The surface this nanobody covered on its target, a DUF6318 family protein from Janibacter, was a patch of strands with a helix beside them. It offered exposed nonpolar side chains, accessible backbone and a scattering of charges.

The target: MPSDLPEAAREETKEGAAAFGKYYFIQFGEATRTGDTSTIEMLDSADCPVCRDGVENINEDTQKGWTRSKNPYSVTDVQATKRPDEGFKVSMQVKVAAHKRLDSKGQSNGNIKATRYTLTEHVVWVGGKWQIPDWIAT

The starting nanobody: QVQLVESGGGLVQSGDSLRLSCTASGRTFSISLLGWYRQAPGKRRELVADIMRSGIADYADSVKGRFTISRDNTKDTVYLQMNSLKPEDTAVYYCNAFVQFEDEHYWGKGTQVTVSS

A model of the two together, with the target as the first chain:
């Protein structure tokens, strides 16, 4: 697990699920900013198609040398609910801050408008750590 | 591209049950949500239920406790079990697939459900 994982996320609790779910998506934003997907790939499940699509989208930009001027994601209203079958449902409100896309020379080549959505994640505890097999932005 | 084929509609009496199914084909790994919408005559299309690949489901308030959505990812099929049907449930039911990275919805042709009193 990453060294900056919040202490709460090291526990199999409702609070731990919420902390992990938030951490995952903030790291998704960092991967979007830098093009480095290694952290989010460490955190996701082997069978998570949306995780693969998210990484692929970031890699398409990275192949063009494109990065972002900042990590644009911030979250509020993080709520975790224990599922009757396995793990937790974690929901949060995501704000995507307005920011710039940067080319390989570090120059702006586009503006990304601010937006908001709800993020819903399935978070599971396996082998003493959290994983994320699924998520959706609506 | 995603294609959806519904089945299972029909005419039933109030209080009866009915099970709808919908099979997806094409680029099914990209589907974020599978679900059901319905449209009664003179009304707008409304969400009935949807379900994530992982099984997290959401329901309209009007069907909670009566309808159950499920999906079988090995068959790319979503089911809607409709119990305690009411005349108000009469509508064309449409299968829907949402692919979030495209911001696109794909629709089936719909199946009629008619509930008589």

Residues are numbered sequentially along each chain, not by an antibody scheme. Every structure here was predicted, and every effect on binding was computed from those models rather than measured.

At the start, the binder's S32, L33, M52, F98 and Q100 gathered around the target's I136, and Q100 hydrogen-bonded to the backbone of target W135 and A137. The CDR2 loop lay across the strands, while F101 of CDR3 reached the helix. Each mutant was built on the current lead, initially this starting design.

The first mutant was R27F/S54N/F101L. Binder R27 had no steady contact, S54 hydrogen-bonded to target R83 and D134 and touched H122, and F101 rested on the target's helix and W135. With these swaps, we saw far looser predicted binding. The model could not place the nanobody confidently, so no single swap could be blamed.

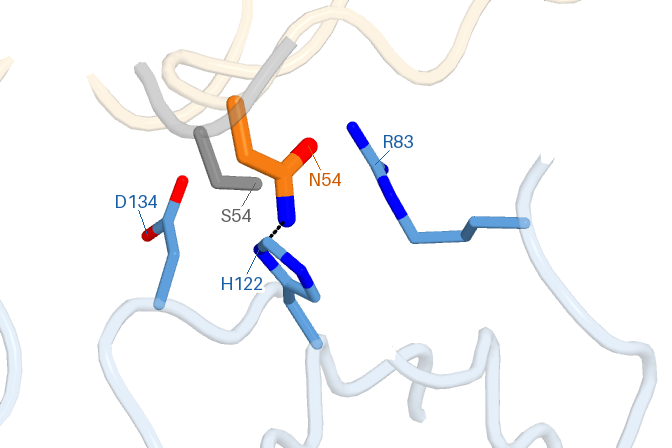
S54N near target R83, H122 and D134, with the old side chain gray, the new one orange and target residues blue. Here and below, any dashes link polar atoms that lie close in one sampled model; the text goes by what most predictions agree on, which may be fewer bonds.

In F29W/S32R/I56R, the binder's F29 had grazed target P49 and D53, S32 had touched target I136, and I56 had lain against target R83, K89, T120 and H122. Once the swaps were made, the modelled grip was far looser than the current lead's. No reliable pose emerged, though an arginine beside the target's positive R83 and K89 may have been repelled.

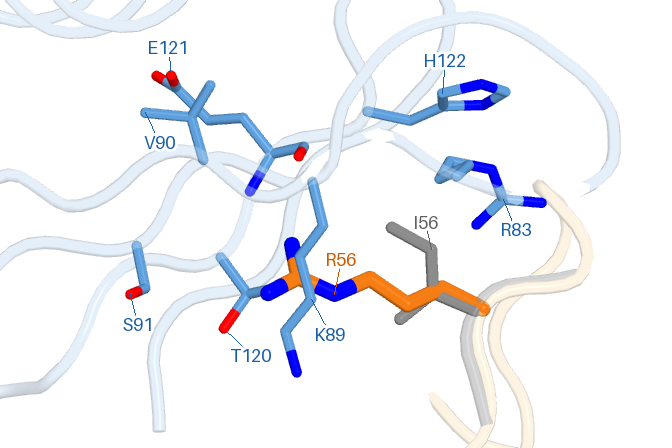
I56R laid onto the earlier pose, among target R83, K89, T120 and H122.

S32D/L33A/I56L changed the CDR1 residues resting on target I136, along with the isoleucine beside target R83 and K89. Swapped into the current lead, it severely impaired predicted binding and left the pose uncertain. Adding a charge next to the target's nonpolar I136 while trimming its leucine partner was a plausible cause.

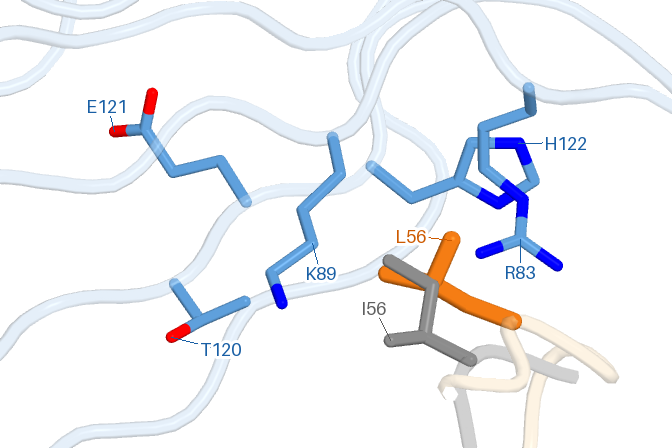
I56L beside target R83, K89, T120 and H122.

Next came S30F/R53Y/I56F. Binder S30 had skimmed target D53, R53 had touched target P49 and made a backbone hydrogen bond to D134, and I56 had sat on the strands. The bottom line was roughly unchanged predicted binding, so the lead stayed. The new F30 met target P49 and V50, Y53 kept the arginine's contacts, and F56 traded target T120 for F88. Gains may have been offset by losses, including binder Q100's bond to target W135.

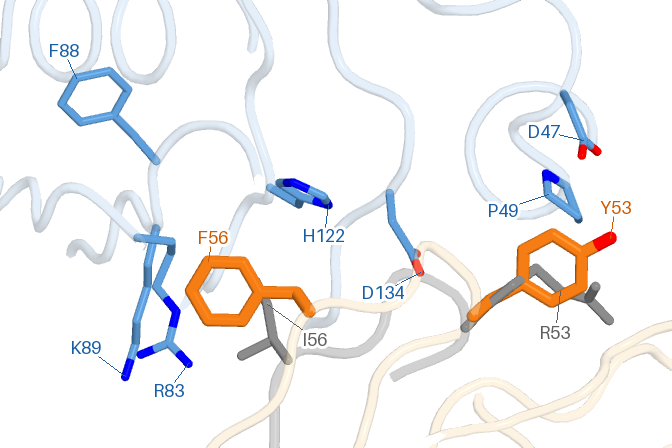
I56F and R53Y with target P49, R83, F88, K89, H122 and D134.

F29M/R53G/I56Y replaced the phenylalanine near the target's helix, the arginine on target P49 and the isoleucine on the strands. What it produced was much weaker computed binding, with no trustworthy pose. Glycine may have made CDR2 too flexible around its backbone bond to target D134, but that swap was not tested alone.

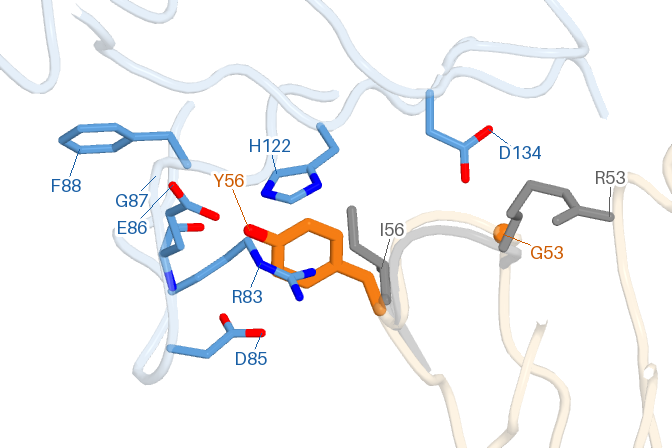
I56Y and R53G laid onto the earlier pose, with target R83, E86, F88, H122 and D134.

In R27K/S54D/G55R, the binder's R27 had lacked a steady partner, S54 had bonded to target D134, and G55 had brushed target R83. Introducing these swaps gave far looser predicted binding and no dependable placement. Like charges offered a possible explanation, since the old pose would put aspartate beside target D134 and arginine beside target R83.

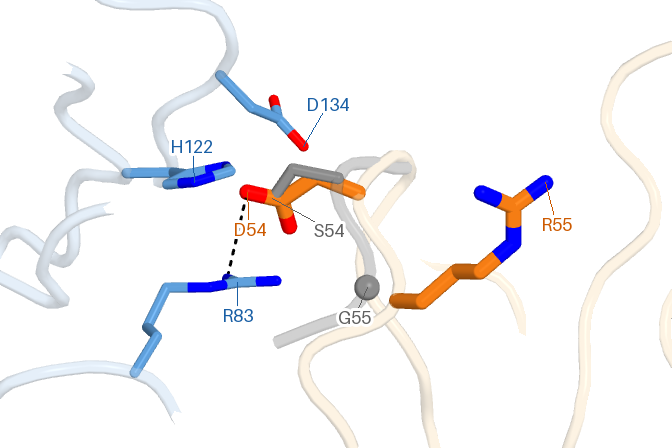
S54D and G55R near target R83, H122 and D134.

L33V/G55D/F98I altered the binder's L33 and F98, which lay against target I136, and the glycine near target R83. With these changes made, the nanobody was expected to hold on far more loosely. Its position was unresolved, but smaller, beta-branched side chains might have covered target I136 less well.

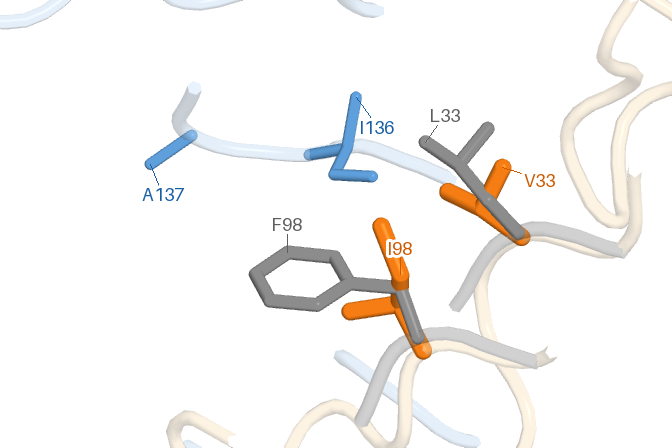
F98I and L33V laid onto the earlier pose, beside target I136 and A137.

G55W/I56L changed neighbors in CDR2: the glycine that grazed target R83 and the isoleucine on target R83, K89, T120 and H122. Placed in the current lead, the pair boosted predicted binding and was carried forward. W55 only brushed target D85, while L56 kept the isoleucine's partners except T120.

Nearby, binder S54 gained a hydrogen bond to target H122 and contact with P133, and binder A57 gained a backbone bond to target R83, although F101 lost some contact with the helix. This suggested that CDR2 had settled better against the strands, through either swap or both.

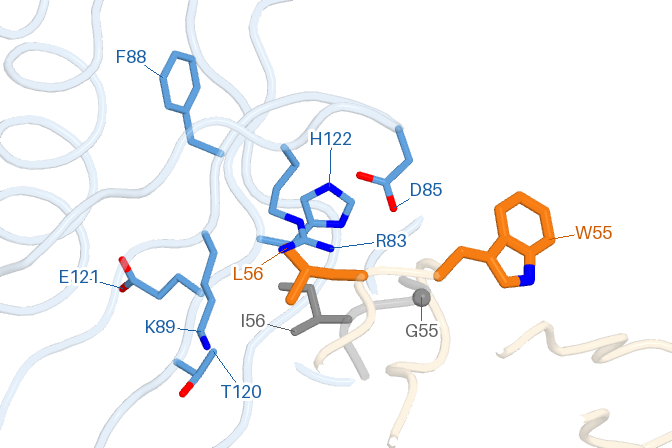
I56L and G55W with target R83, D85, K89, T120 and H122.

W55G/A57T/D103P removed that tryptophan near target D85, replaced the alanine whose backbone bonded to target R83, and changed a CDR3 aspartate with no steady contact. The verdict was greatly improved predicted binding, and this became the current lead. G55 barely reached target E86, and P103 had no steady partner.

T57 kept the backbone bond to target R83 and engaged target E86 through backbone and side-chain hydrogen bonds as well as packing. Threonine's hydroxyl can donate a hydrogen bond to a carboxylate, which alanine's methyl cannot. That made it the likeliest contributor, though the three swaps were not separated.

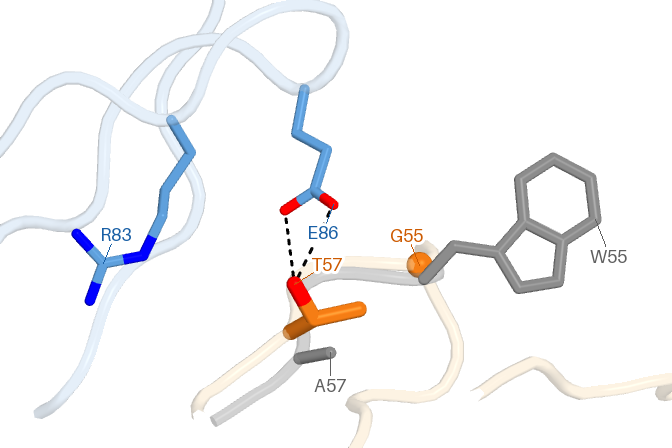
A57T and W55G beside target R83 and E86.

In I31L/R53Y, the binder's I31 had no steady contact, and R53 by then held only its backbone bond to target D134. What the pair produced was weaker modelled binding, and it was dropped. L31 reached target P49, V50 and D53, while Y53 touched target P49 and hydrogen-bonded to D47. However, binder T57 lost its side-chain bond to target E86, and Q100 lost its bond to target W135. New contacts around the helix apparently came at the expense of better ones on the strands.

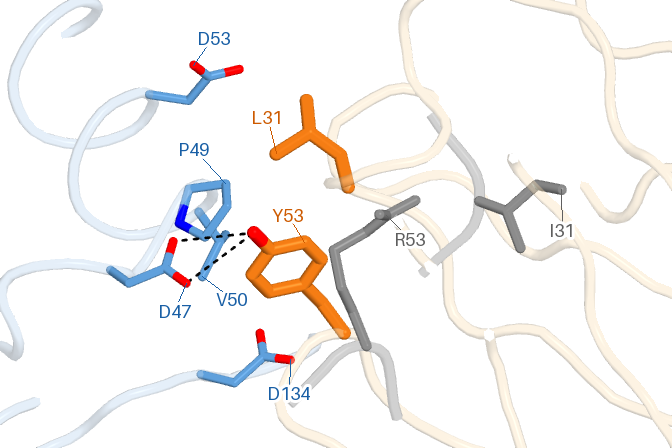
R53Y and I31L with target D47, P49, V50, D53 and D134.

S32L/S54Y/L56H replaced the serine on target I136, the serine tucked against target H122, P133 and D134, and the leucine on target R83, K89 and H122. With these in place, we saw far looser predicted binding. No confident arrangement was found; perhaps tyrosine was too large for the niche that S54 had occupied.

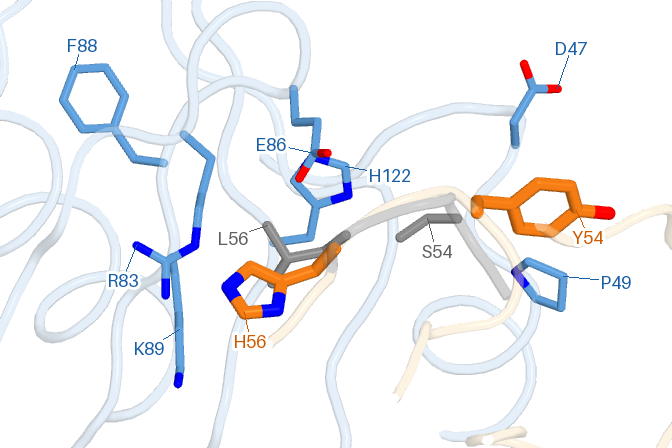
S54Y and L56H laid onto the earlier pose, with target D47, P49, R83, K89 and H122.

F29S/S30I/R53Y changed two CDR1 residues that lacked steady contacts in the current lead, plus the arginine whose backbone bonded to target D134. Once they were made, the predicted grip was tighter, and all three were kept. I30 and Y53 both settled on target P49, the backbone bond survived, and S29 had no steady partner.

Proline's ring suits aliphatic and aromatic neighbors, and here that packing came without sacrificing bonds on the strands. Since R53Y had also appeared in a neutral mutant and a worse one, its value seemed to depend on the surrounding residues.

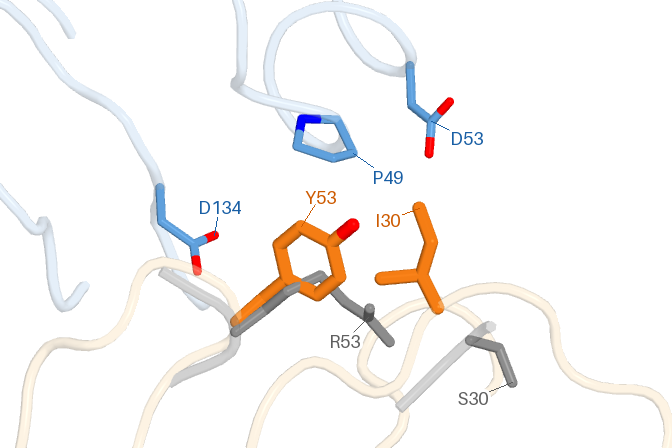
R53Y and S30I near target P49, D53 and D134.

L33S/T57R replaced the leucine against target I136 and the threonine bonded to target R83 and E86. Swapped into the new lead, the pair sharply impaired computed binding, leaving no reliable pose. Serine could have uncovered target I136, and arginine, despite a charge complementary to target E86, may not have fitted where threonine did.

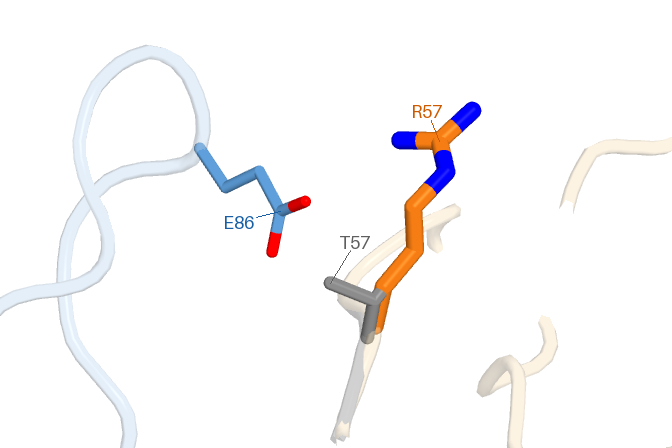
T57R laid onto the earlier pose, beside target E86.

S29F/L56I/T57A restored three starting residues. Binder S29 had no steady contact, L56 lay on target R83, K89 and H122, and T57 held target R83 and E86. The bottom line was much poorer predicted binding. F29 found no steady partner and I56 kept the leucine's, but A57 lost the threonine's contacts. The neighboring binder D58 also lost its salt bridges to target R83 and K89, suggesting that positions 56 to 58 worked as a unit.

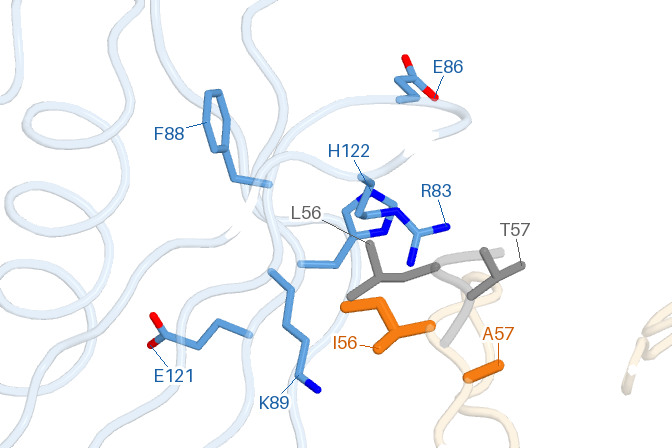
L56I and T57A with target R83, E86, K89 and H122.

L33F/T57S/D58F changed the leucine on target I136, the threonine on target E86 and the aspartate paired with target R83 and K89. What it produced was far weaker predicted binding, and it was not kept. The pose was too uncertain to read, but phenylalanine at 58 could not have formed the aspartate's salt bridges.

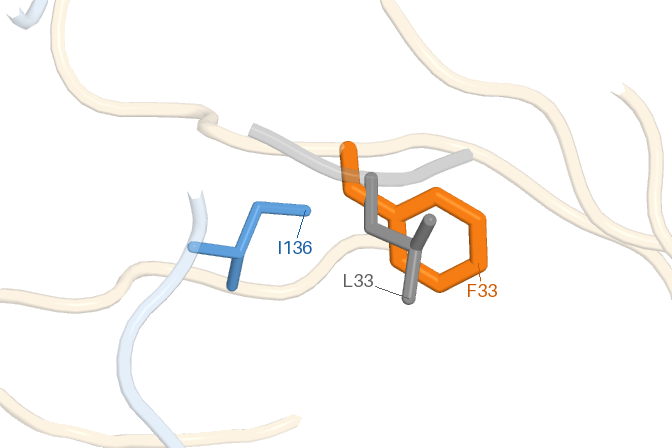
L33F laid onto the earlier pose, beside target I136.

The best design overall was the lead that emerged from F29S/S30I/R53Y. It differed from the start by F29S/S30I/R53Y/I56L/A57T/D103P and was predicted to bind far better, with a confidently modelled interface.

Its sequence: QVQLVESGGGLVQSGDSLRLSCTASGRTSIISLLGWYRQAPGKRRELVADIMYSGLTDYADSVKGRFTISRDNTKDTVYLQMNSLKPEDTAVYYCNAFVQFEPEHYWGKGTQVTVSS

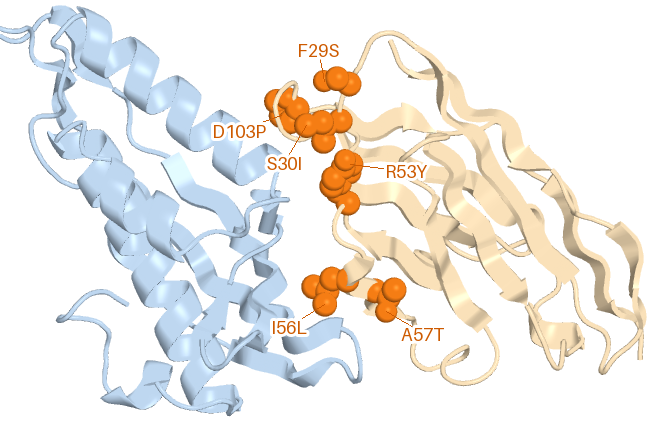
The whole final complex, with the target pale blue, the binder pale orange and side chains that differ from the start as orange spheres.

Against this target, the predictions favored a CDR2 closely fitted to the strands. That meant a small serine at binder position 54 to bond with target H122 and D134, leucine at 56 against target R83, K89 and H122, threonine at 57 to bond with target E86, and aspartate at 58 to pair with target R83 and K89.

They also favored surrounding target I136 with the binder's small S32 and nonpolar L33, M52 and F98, while Q100 bonded to the adjacent target backbone. At the helix, the best model put isoleucine at 30 and tyrosine at 53 on target P49, with binder F101 on target V50 and D53.

Because swaps always came in groups, the warnings were tentative. The predictions argued against bulk or charge at binder positions 32 and 54, against like charges facing target R83, K89 or D134, against thinning the cover on target I136, and against gaining helix contacts at the cost of hydrogen bonds to the strands.